The target is NHP2-like protein 1 from Cucurbitaceae: MTAEKVNPKAYPLADAQLTITILDLVQQAANYKQIKKGANEATKTLNRGISEFVVMAADTEPLEILLHLPLLAEDKNVPYVFVPSKQALGRACGVTRPVIACSVTTNEGSQLKSQIQQLKDAIEKLLI

The starting binder is a nanobody, numbered sequentially along its chain: EVQLVESGGGLVQAGGSLRLSCVASGIGANLDLMAWYRQPPGNERDWVATIYKSRTFYADSVKGRFTVSRDNAKNTLYLQMNSLEPEDTATYYCWDIMNDIWGQGTLVTVSS

A model of the two together, with the target as the first chain:
């Protein structure tokens, strides 16, 4: 493990503990079909106003293919965060391929609503 | 229906310049979030540049040589390519990221 290989533009980067929490919630959201996988799908959810938060992988090459997402998320007042590994994010999303970005989507009747809000609050503190 | 048409490609010698155009048409056409990709012969599409509102991002291989811009009055996205190298040879595509619409591409060939 070398933090020195993480692109500094992958800001904010979740620490190890927050990464575990994010990936666990992403996995639960995927089981409840509250996830959209892919940078393009994440972009659409932000534009449509249905994204609770966006997760991106800091080891994406080139990272710049993701960098419109932080800007769009800021314009839409949606929290966003980077995790270290696209392989881990893919596994959390329930697929066997890497996922470079995903969006956890709004569902007012979801059992995950409280957990999603707590995680949004944690992510927002990283962005202040 | 949104459509994108690229133009401006052609044959140019190394060190030369070209400007590509991508004209957007149709109901719902919007240039706020656009990208340029290129596909070298026999290879996959590679990201070149993205523009969102006033912010621009460039691949390391083109940074300093290529500039993306747009003219909203003409619904046109531009890619100014300077100091061209043979490695820039590719079909260039514009992409409307929000609508997930691609143009059909314009071929750029850079000779030694």
């Amino acid at each position: 493990m070398t933090a020195e290989k993480v692109n500094p533009k992958a800001y904010p980067l979740a620490d190890a503990q927050l990464t575990i929490t994010i990936l666990d919630l992403v996995q639960q959201a995927a089981n409840y079909k509250q996830i959209k996988k892919g940078a393009n799908e994440a972009t659409k959810t932000l534009n449509r106003g249905i994204s609770e938060f966006v997760v991106m992988a800091a080891d994406t090459e080139p990272l710049e293919i993701l960098l419109h997402l932080p800007l769009l998320a800021e314009d839409k007042n949606v929290p966003y965060v980077f995790v270290p590994s696209k392989q881990a994010l893919g596994r959390a999303c329930g697929v066997t391929r890497p996922v470079i970005a995903c969006s956890v989507t709004t569902n007012e009747g979801s059992q995950l609503k409280s957990q999603i809000q707590q995680l949004k609050d944690a992510i927002e503190k990283l962005l202040i | 229906e949104v459509q994108l048409v690229e133009s401006g490609g052609g044959l140019v010698q190394a060190g030369g310049s070209l400007r590509l155009s991508c004209v957007a048409s149709g109901i719902g056409a919007n240039l706020d979030l656009m990208a340029w990709y290129r596909q070298p012969p026999g290879n996959e599409r590679d990201w070149v540049a993205t523009i969102y509102k006033s912010r621009t991002f460039y691949a390391d291989s083109v940074k300093g040589r290529f500039t993306v811009s747009r003219d909203n009055a003409k619904n046109t996205l531009y890619l100014q390519m300077n100091s061209l190298e043979p490695e820039d040879t590719a079909t260039y595509y514009c992409w409307d990221i929000m609508n997930d619409i691609w143009g059909q591409g314009t071929l750029v060939t850079v000779s030694s």

All structures and binding outcomes here are computed predictions, not measurements.

## Trial 1: positions 33 and 57

The binder's Leu33 lies against target His68, and its Phe57 against target Leu67 and Leu71. Consider leucine 33 to phenylalanine with phenylalanine 57 to tyrosine, which is predicted to worsen binding greatly. No reliable pose emerges to show which swap is responsible. The starting design remains the running best.

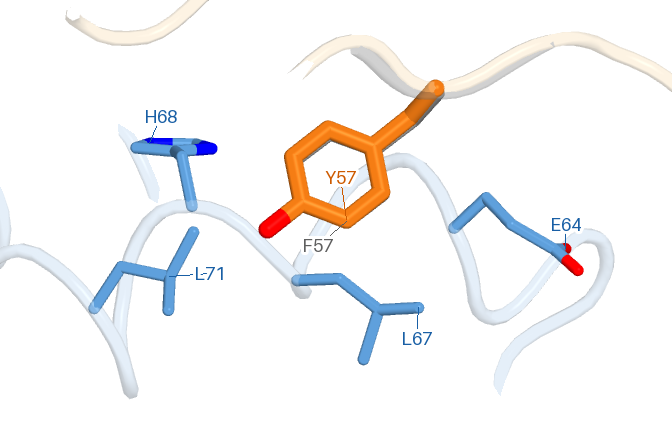
Phenylalanine 57 (gray) to tyrosine (orange), overlaid on the earlier pose, with target Glu64, Leu67, His68 and Leu71 (blue). These views use one predicted model apiece and draw its polar contacts as dashes; the description keeps to bonds found in a majority of the models.

## Trial 2: positions 33 and 52

Leucine 33 to isoleucine, beside target His68, accompanies tyrosine 52 to valine. The tyrosine covers target Leu71 and Leu72 and hydrogen-bonds to Asp75. We would expect this variant to bind far more weakly than the running best. Its placement is uncertain, though valine's side chain cannot supply that hydrogen bond.

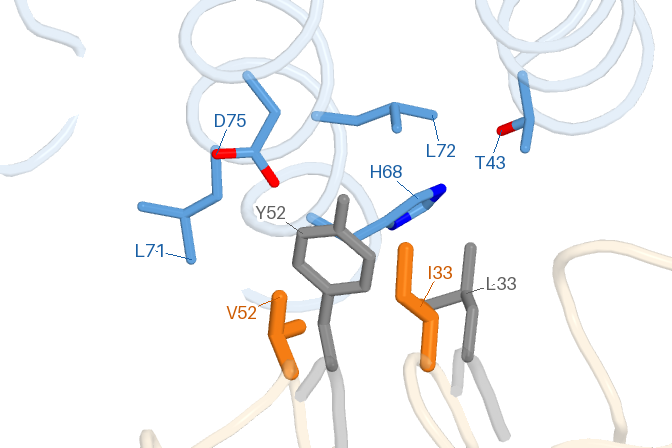
Tyrosine 52 to valine and leucine 33 to isoleucine, with target His68, Leu71, Leu72 and Asp75.

## Trial 3: position 33

If leucine 33 to isoleucine is introduced alone, at the contact with target His68, the predicted verdict is severe impairment. No dependable pose results. Isoleucine matches leucine in size but branches nearer the backbone, so shape probably matters here.

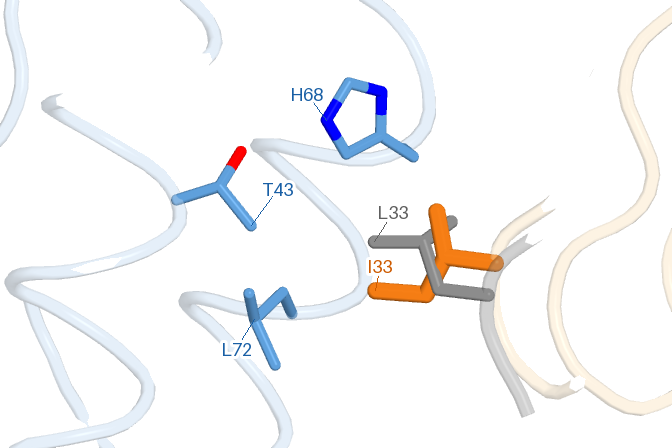
Leucine 33 to isoleucine, with target Thr43, His68 and Leu72.

## Trial 4: positions 33 and 57

Leucine 33 to phenylalanine and phenylalanine 57 to leucine exchange the side chains that meet target His68 and the Leu67–Leu71 pair. The variant is modelled as a badly compromised binder. Without a trustworthy pose, the contacts offer no explanation.

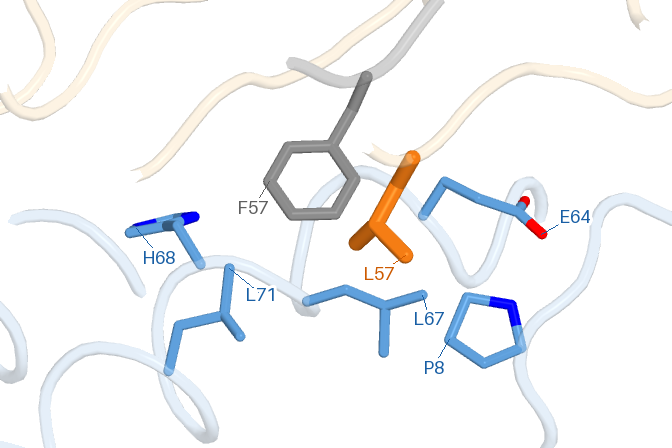
Phenylalanine 57 to leucine, with target Leu67, His68 and Leu71.

## Trial 5: positions 52 and 100

Tyrosine 52 to histidine alters the ring facing target Leu71, Leu72 and Asp75, while aspartate 100 to glycine removes a side chain grazing target Asn40 and Lys44. The variant is predicted to bind far less avidly than the running best. Its pose is unresolved; the smaller, more polar ring or a more flexible loop could be responsible.

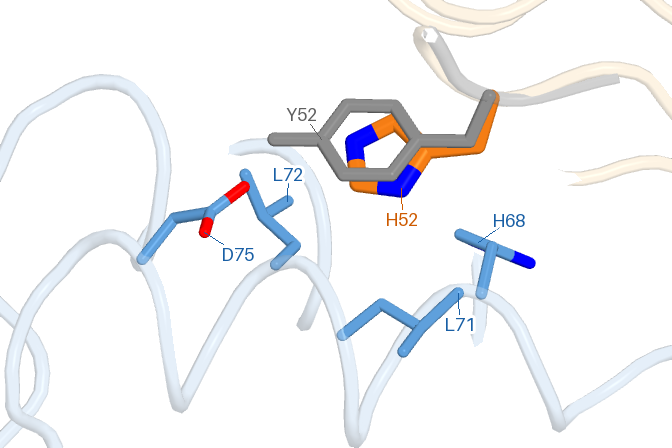
Tyrosine 52 to histidine, overlaid on the earlier pose, with target Leu71, Leu72 and Asp75.

## Trial 6: position 95

Tryptophan 95 to serine removes a bulky CDR3 ring resting on target Asn40. With serine in place, predicted binding is stronger, and this variant becomes the running best.

Ser95 makes no lasting target contact, but the binder's Thr50 and Phe57 now reach target His68, and its Ile97 reaches target Asn40. The tryptophan may have kept the surrounding surfaces from settling together.

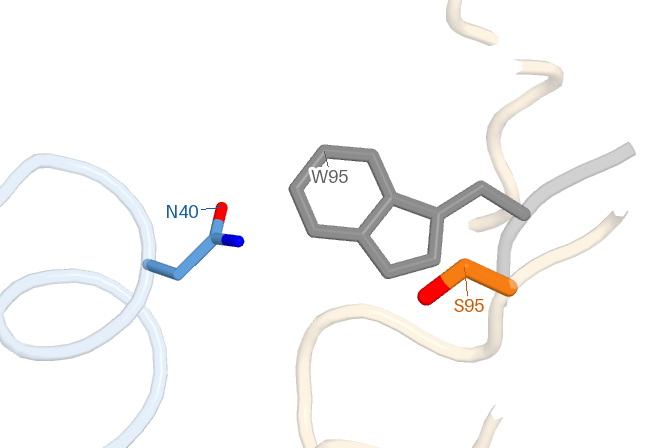
Tryptophan 95 to serine, with target Asn40.

## Trial 7: position 53

In CDR2, the binder's Lys53 forms a salt bridge with target Asp75. Consider lysine 53 to aspartate, which is predicted to worsen binding. Asp53 finds no steady partner, and the binder's Tyr52 loses its packing against target Asp75. Reversing the charge probably both removes an attraction and unsettles the neighboring ring.

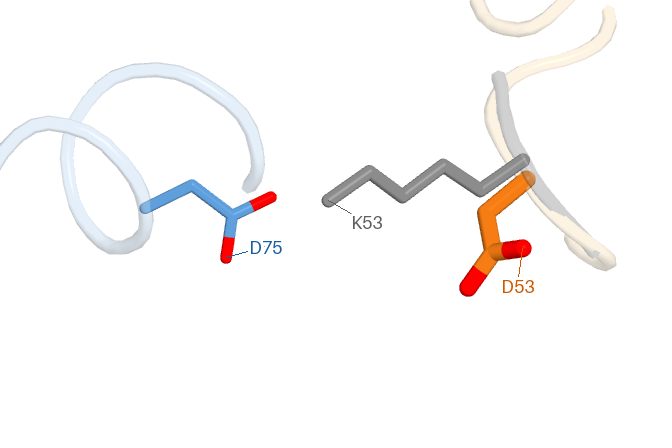
Lysine 53 to aspartate, with target Asp75.

## Trial 8: position 57

Phenylalanine 57 to tyrosine adds a hydroxyl to the CDR2 ring spanning target Leu67, His68 and Leu71. We would expect binding to be weaker than the running best's. Tyr57 keeps the first two partners but loses Leu71, suggesting that the polar tip fits poorly on this largely nonpolar helix face.

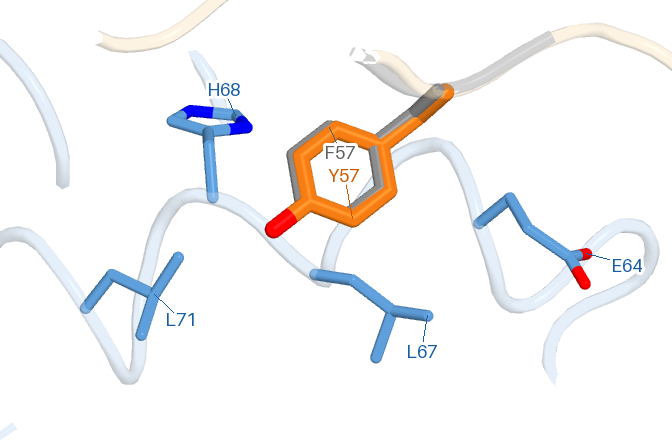
Phenylalanine 57 to tyrosine, with target Leu67, His68 and Leu71.

## Trial 9: position 33

If leucine 33 to phenylalanine is introduced alone, where CDR1 meets target His68, the computed verdict is a large loss of binding. The variant cannot be placed reliably. Like isoleucine, the ring is hydrophobic but presumably has an unsuitable shape.

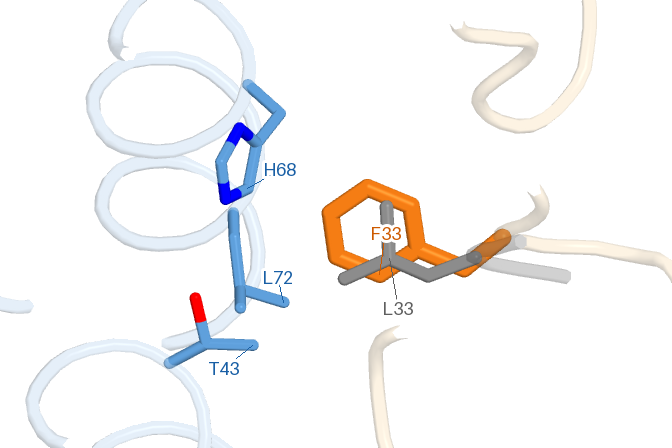
Leucine 33 to phenylalanine, with target Thr43, His68 and Leu72.

## Trial 10: positions 58 and 98

Tyrosine 58 to lysine comes with methionine 98 to glutamine. The tyrosine only brushes target Glu64, whereas the methionine lies against target Asn47 and Leu72. In prediction, the variant behaves as a poorer binder than the running best.

Lys58 stays marginal, Gln98 hydrogen-bonds to target Asn47 but leaves Leu72, and the binder's Tyr52 loses packing against target Asp75. The lost packing may outweigh the new bond, although neither swap is isolated.

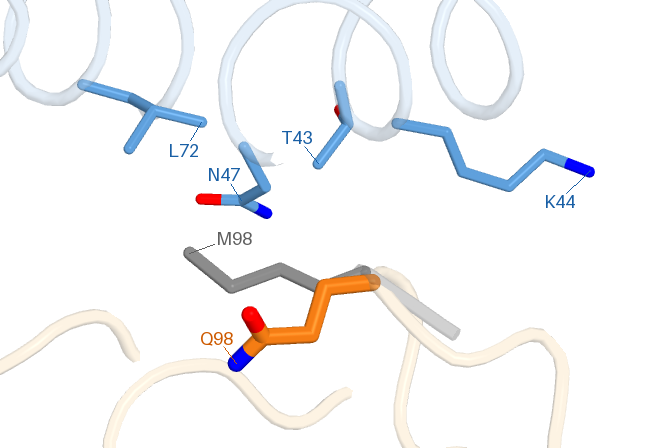
Methionine 98 to glutamine, with target Asn47 and Leu72.

## Trial 11: positions 97 and 98

Isoleucine 97 to leucine and methionine 98 to leucine change adjacent CDR3 residues, the first touching target Asn40 and Thr43, the second target Asn47 and Leu72. The variant is expected to bind more avidly, and both swaps join Ser95 in the running best.

Leu97 only skims target Asn40, Thr43, Lys44 and His68. Leu98 retains methionine's partners and adds a backbone hydrogen bond to target Asn47. Gaining that bond while keeping nonpolar contact may help, but the credit belongs to the pair.

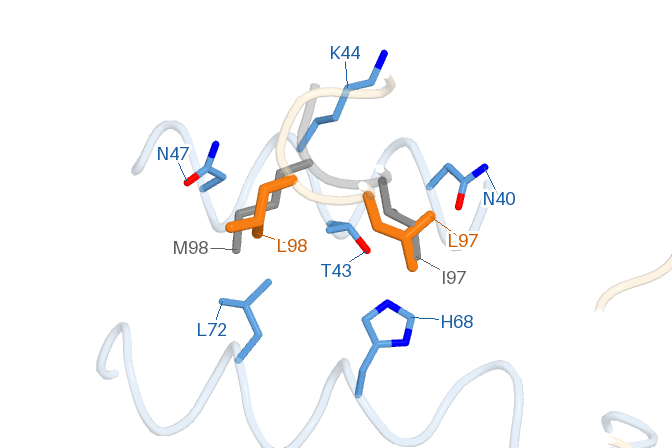
Methionine 98 to leucine and isoleucine 97 to leucine, with target Asn40, Thr43, Asn47 and Leu72.

## Trial 12: positions 52 and 99

Tyrosine 52 to tryptophan enlarges the ring at target Leu71, Leu72 and Asp75, and asparagine 99 to serine alters a glancing contact with target Asn47. With both in place, modelled binding is far weaker than for the running best. No credible pose appears. The ring is the likelier cause, given its larger role at the interface, but this is unproven.

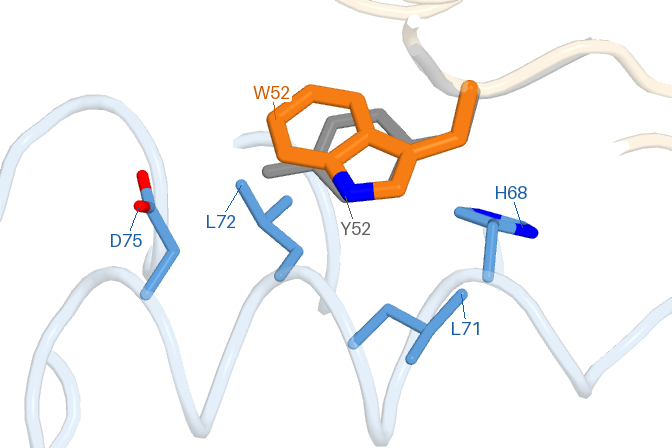
Tyrosine 52 to tryptophan, with target Leu71, Leu72 and Asp75.

## Trial 13: position 98

The binder's Leu98 spans target Asn47 and Leu72. Consider leucine 98 to arginine, which is predicted to weaken binding sharply. Arg98 keeps the backbone bond and adds another hydrogen bond to target Asn47, but loses Leu72 and approaches target Lys76. Charge repulsion and lost hydrophobic contact probably outweigh the gain.

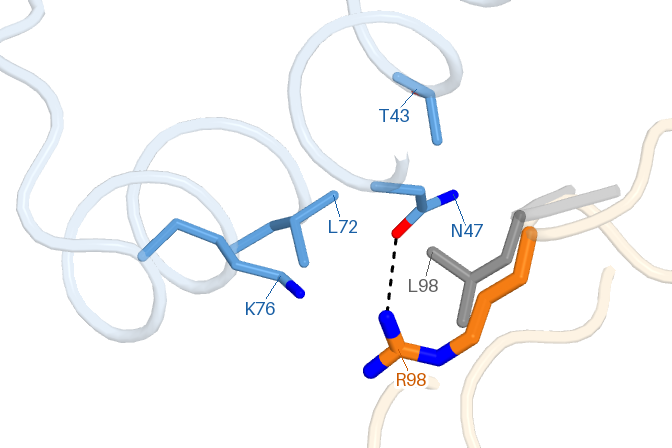
Leucine 98 to arginine, with target Asn47, Leu72 and Lys76.

## Trial 14: positions 33 and 58

Leucine 33 to phenylalanine, at target His68, is paired with tyrosine 58 to leucine, at a faint contact with target Glu64. We would expect binding far below the running best's. No convincing pose is found. Phe33 alone was already damaging in trial 9, so this says little about Leu58.

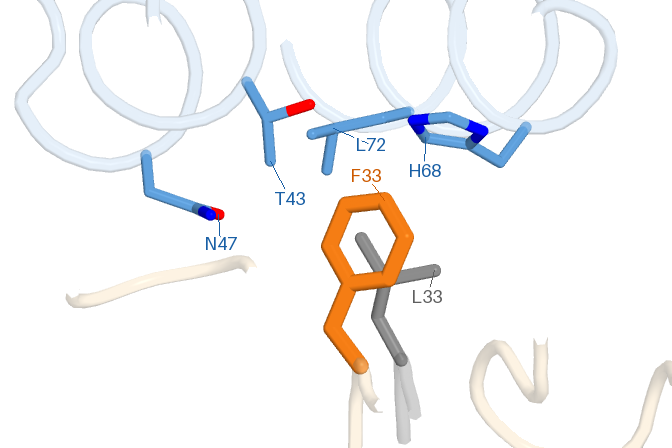
Leucine 33 to phenylalanine, with target Thr43, Asn47, His68 and Leu72.

## Trial 15: positions 52 and 100

The binder's Tyr52 engages target Leu71, Leu72 and Asp75, and its Asp100 now forms a salt bridge with target Lys44, near the like-charged Glu41. If tyrosine 52 to isoleucine and aspartate 100 to serine are introduced, the predicted verdict is severe impairment.

The binder docks differently, with Ile52 against target Pro70, Leu71 and Glu74, and Ser100 hydrogen-bonded to target Lys9 and Glu64. Losing polar anchors on both target helices may release the original arrangement.

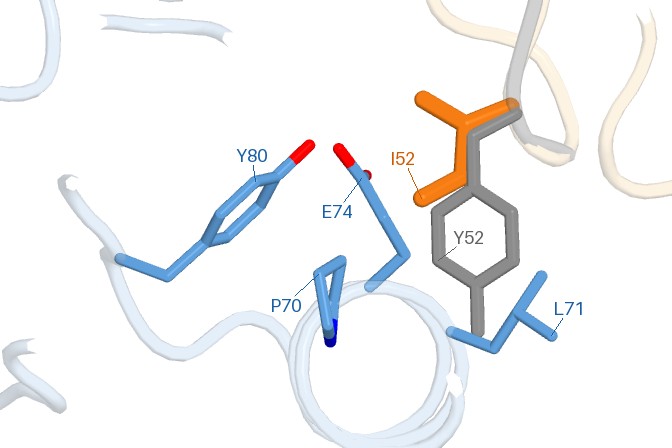
Tyrosine 52 to isoleucine, with the running best overlaid on the variant's pose, beside target Pro70, Leu71 and Glu74.

## Trial 16: position 55

Arginine 55 to histidine replaces a CDR2 side chain leaning on target Leu71. The variant is modelled as roughly equivalent to the running best, and the swap is not carried forward. His55 makes the same contact, suggesting that packing matters more here than arginine's charge.

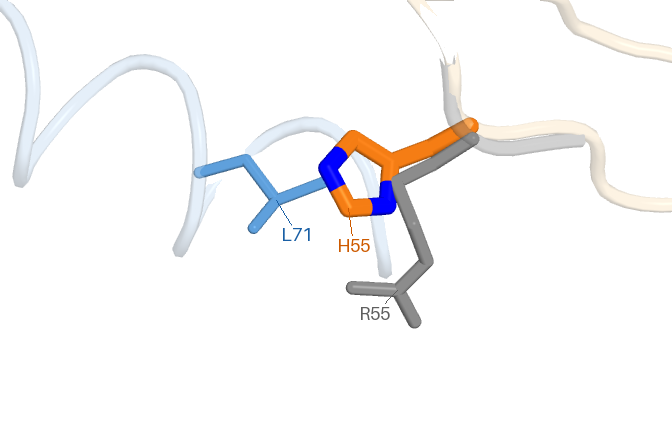
Arginine 55 to histidine, with target Leu71.

## Trial 17: positions 33 and 97

Leucine 33 to arginine puts a charge at the contact with target His68, while leucine 97 to isoleucine reverts a residue lightly touching target Asn40, Thr43, Lys44 and His68. The variant is predicted to bind far less avidly than the running best.

The pose changes, leaving Arg33 without a steady partner and Ile97 against target Ile65. Since earlier designs accommodate Ile97, arginine is the likelier cause.

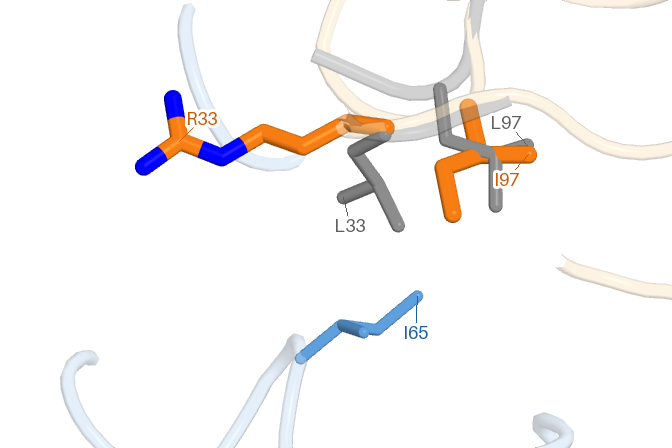
Leucine 97 to isoleucine and leucine 33 to arginine, with the running best overlaid on the variant's pose, beside target Ile65.

## Trial 18: position 98

Leucine 98 to aspartate puts a short, acidic side chain where leucine meets target Asn47 and Leu72. With aspartate in place, computed binding is far weaker than for the running best.

In a different pose, Asp98 contacts target Gly38 and Ala39, hydrogen-bonds to the backbone of target Ala39 and Asn40, and makes a backbone hydrogen bond with target Arg97. As with arginine, a charge seems ill suited to the original site.

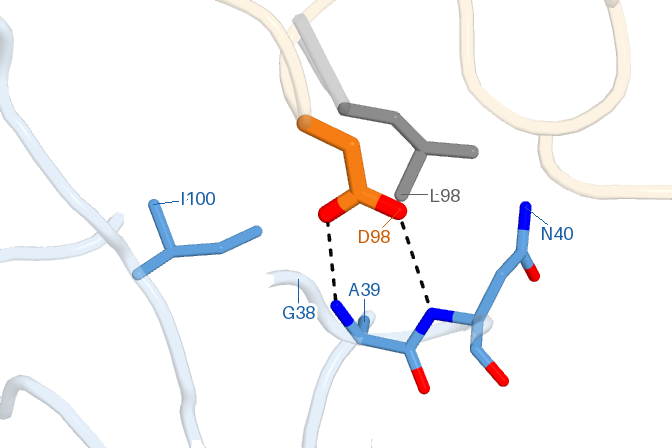
Leucine 98 to aspartate, with the running best overlaid on the variant's pose, beside target Gly38, Ala39 and Asn40.

## The design and its target

The best design overall comes from trial 11 and carries tryptophan 95 to serine, isoleucine 97 to leucine and methionine 98 to leucine. It is predicted to bind far better than the start, through a confidently modelled interface.

Its sequence is: EVQLVESGGGLVQAGGSLRLSCVASGIGANLDLMAWYRQPPGNERDWVATIYKSRTFYADSVKGRFTVSRDNAKNTLYLQMNSLEPEDTATYYCSDLLNDIWGQGTLVTVSS

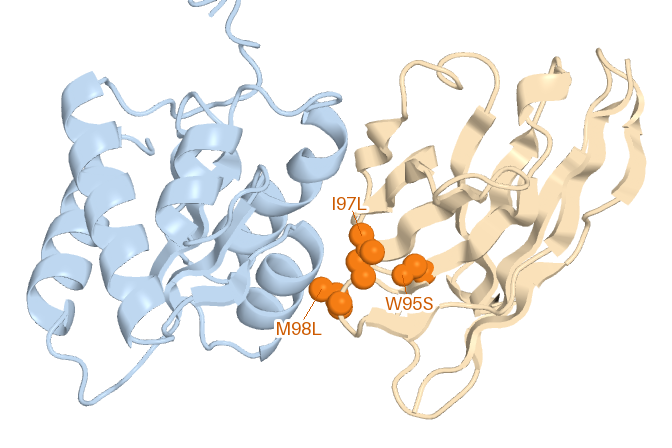
The whole complex, with the target pale blue, the binder pale orange and side chains differing from the start as orange spheres.

The predictions favor closely fitted hydrophobic side chains along the target helix bearing Leu67, His68, Leu71 and Leu72. The binder supplies Leu33, Tyr52 and Phe57, supported by Thr50 and either arginine or histidine at 55, while its framework Trp47 covers target Pro62, Glu64 and Ile65. Target Asp75 takes a hydrogen bond from the binder's Tyr52 and a salt bridge from its Lys53.

In CDR3, the predictions favor a small residue at 95 and the leucine pair at 97 and 98, with Leu98 bridging target Asn47 and Leu72 and the binder's Asp100 paired with target Lys44. They disfavor reshaping Leu33, reversing the charge at 53, adding a hydroxyl at 57 and placing either charge at 98. They also favor keeping Tyr52, although it is only ever replaced alongside another swap.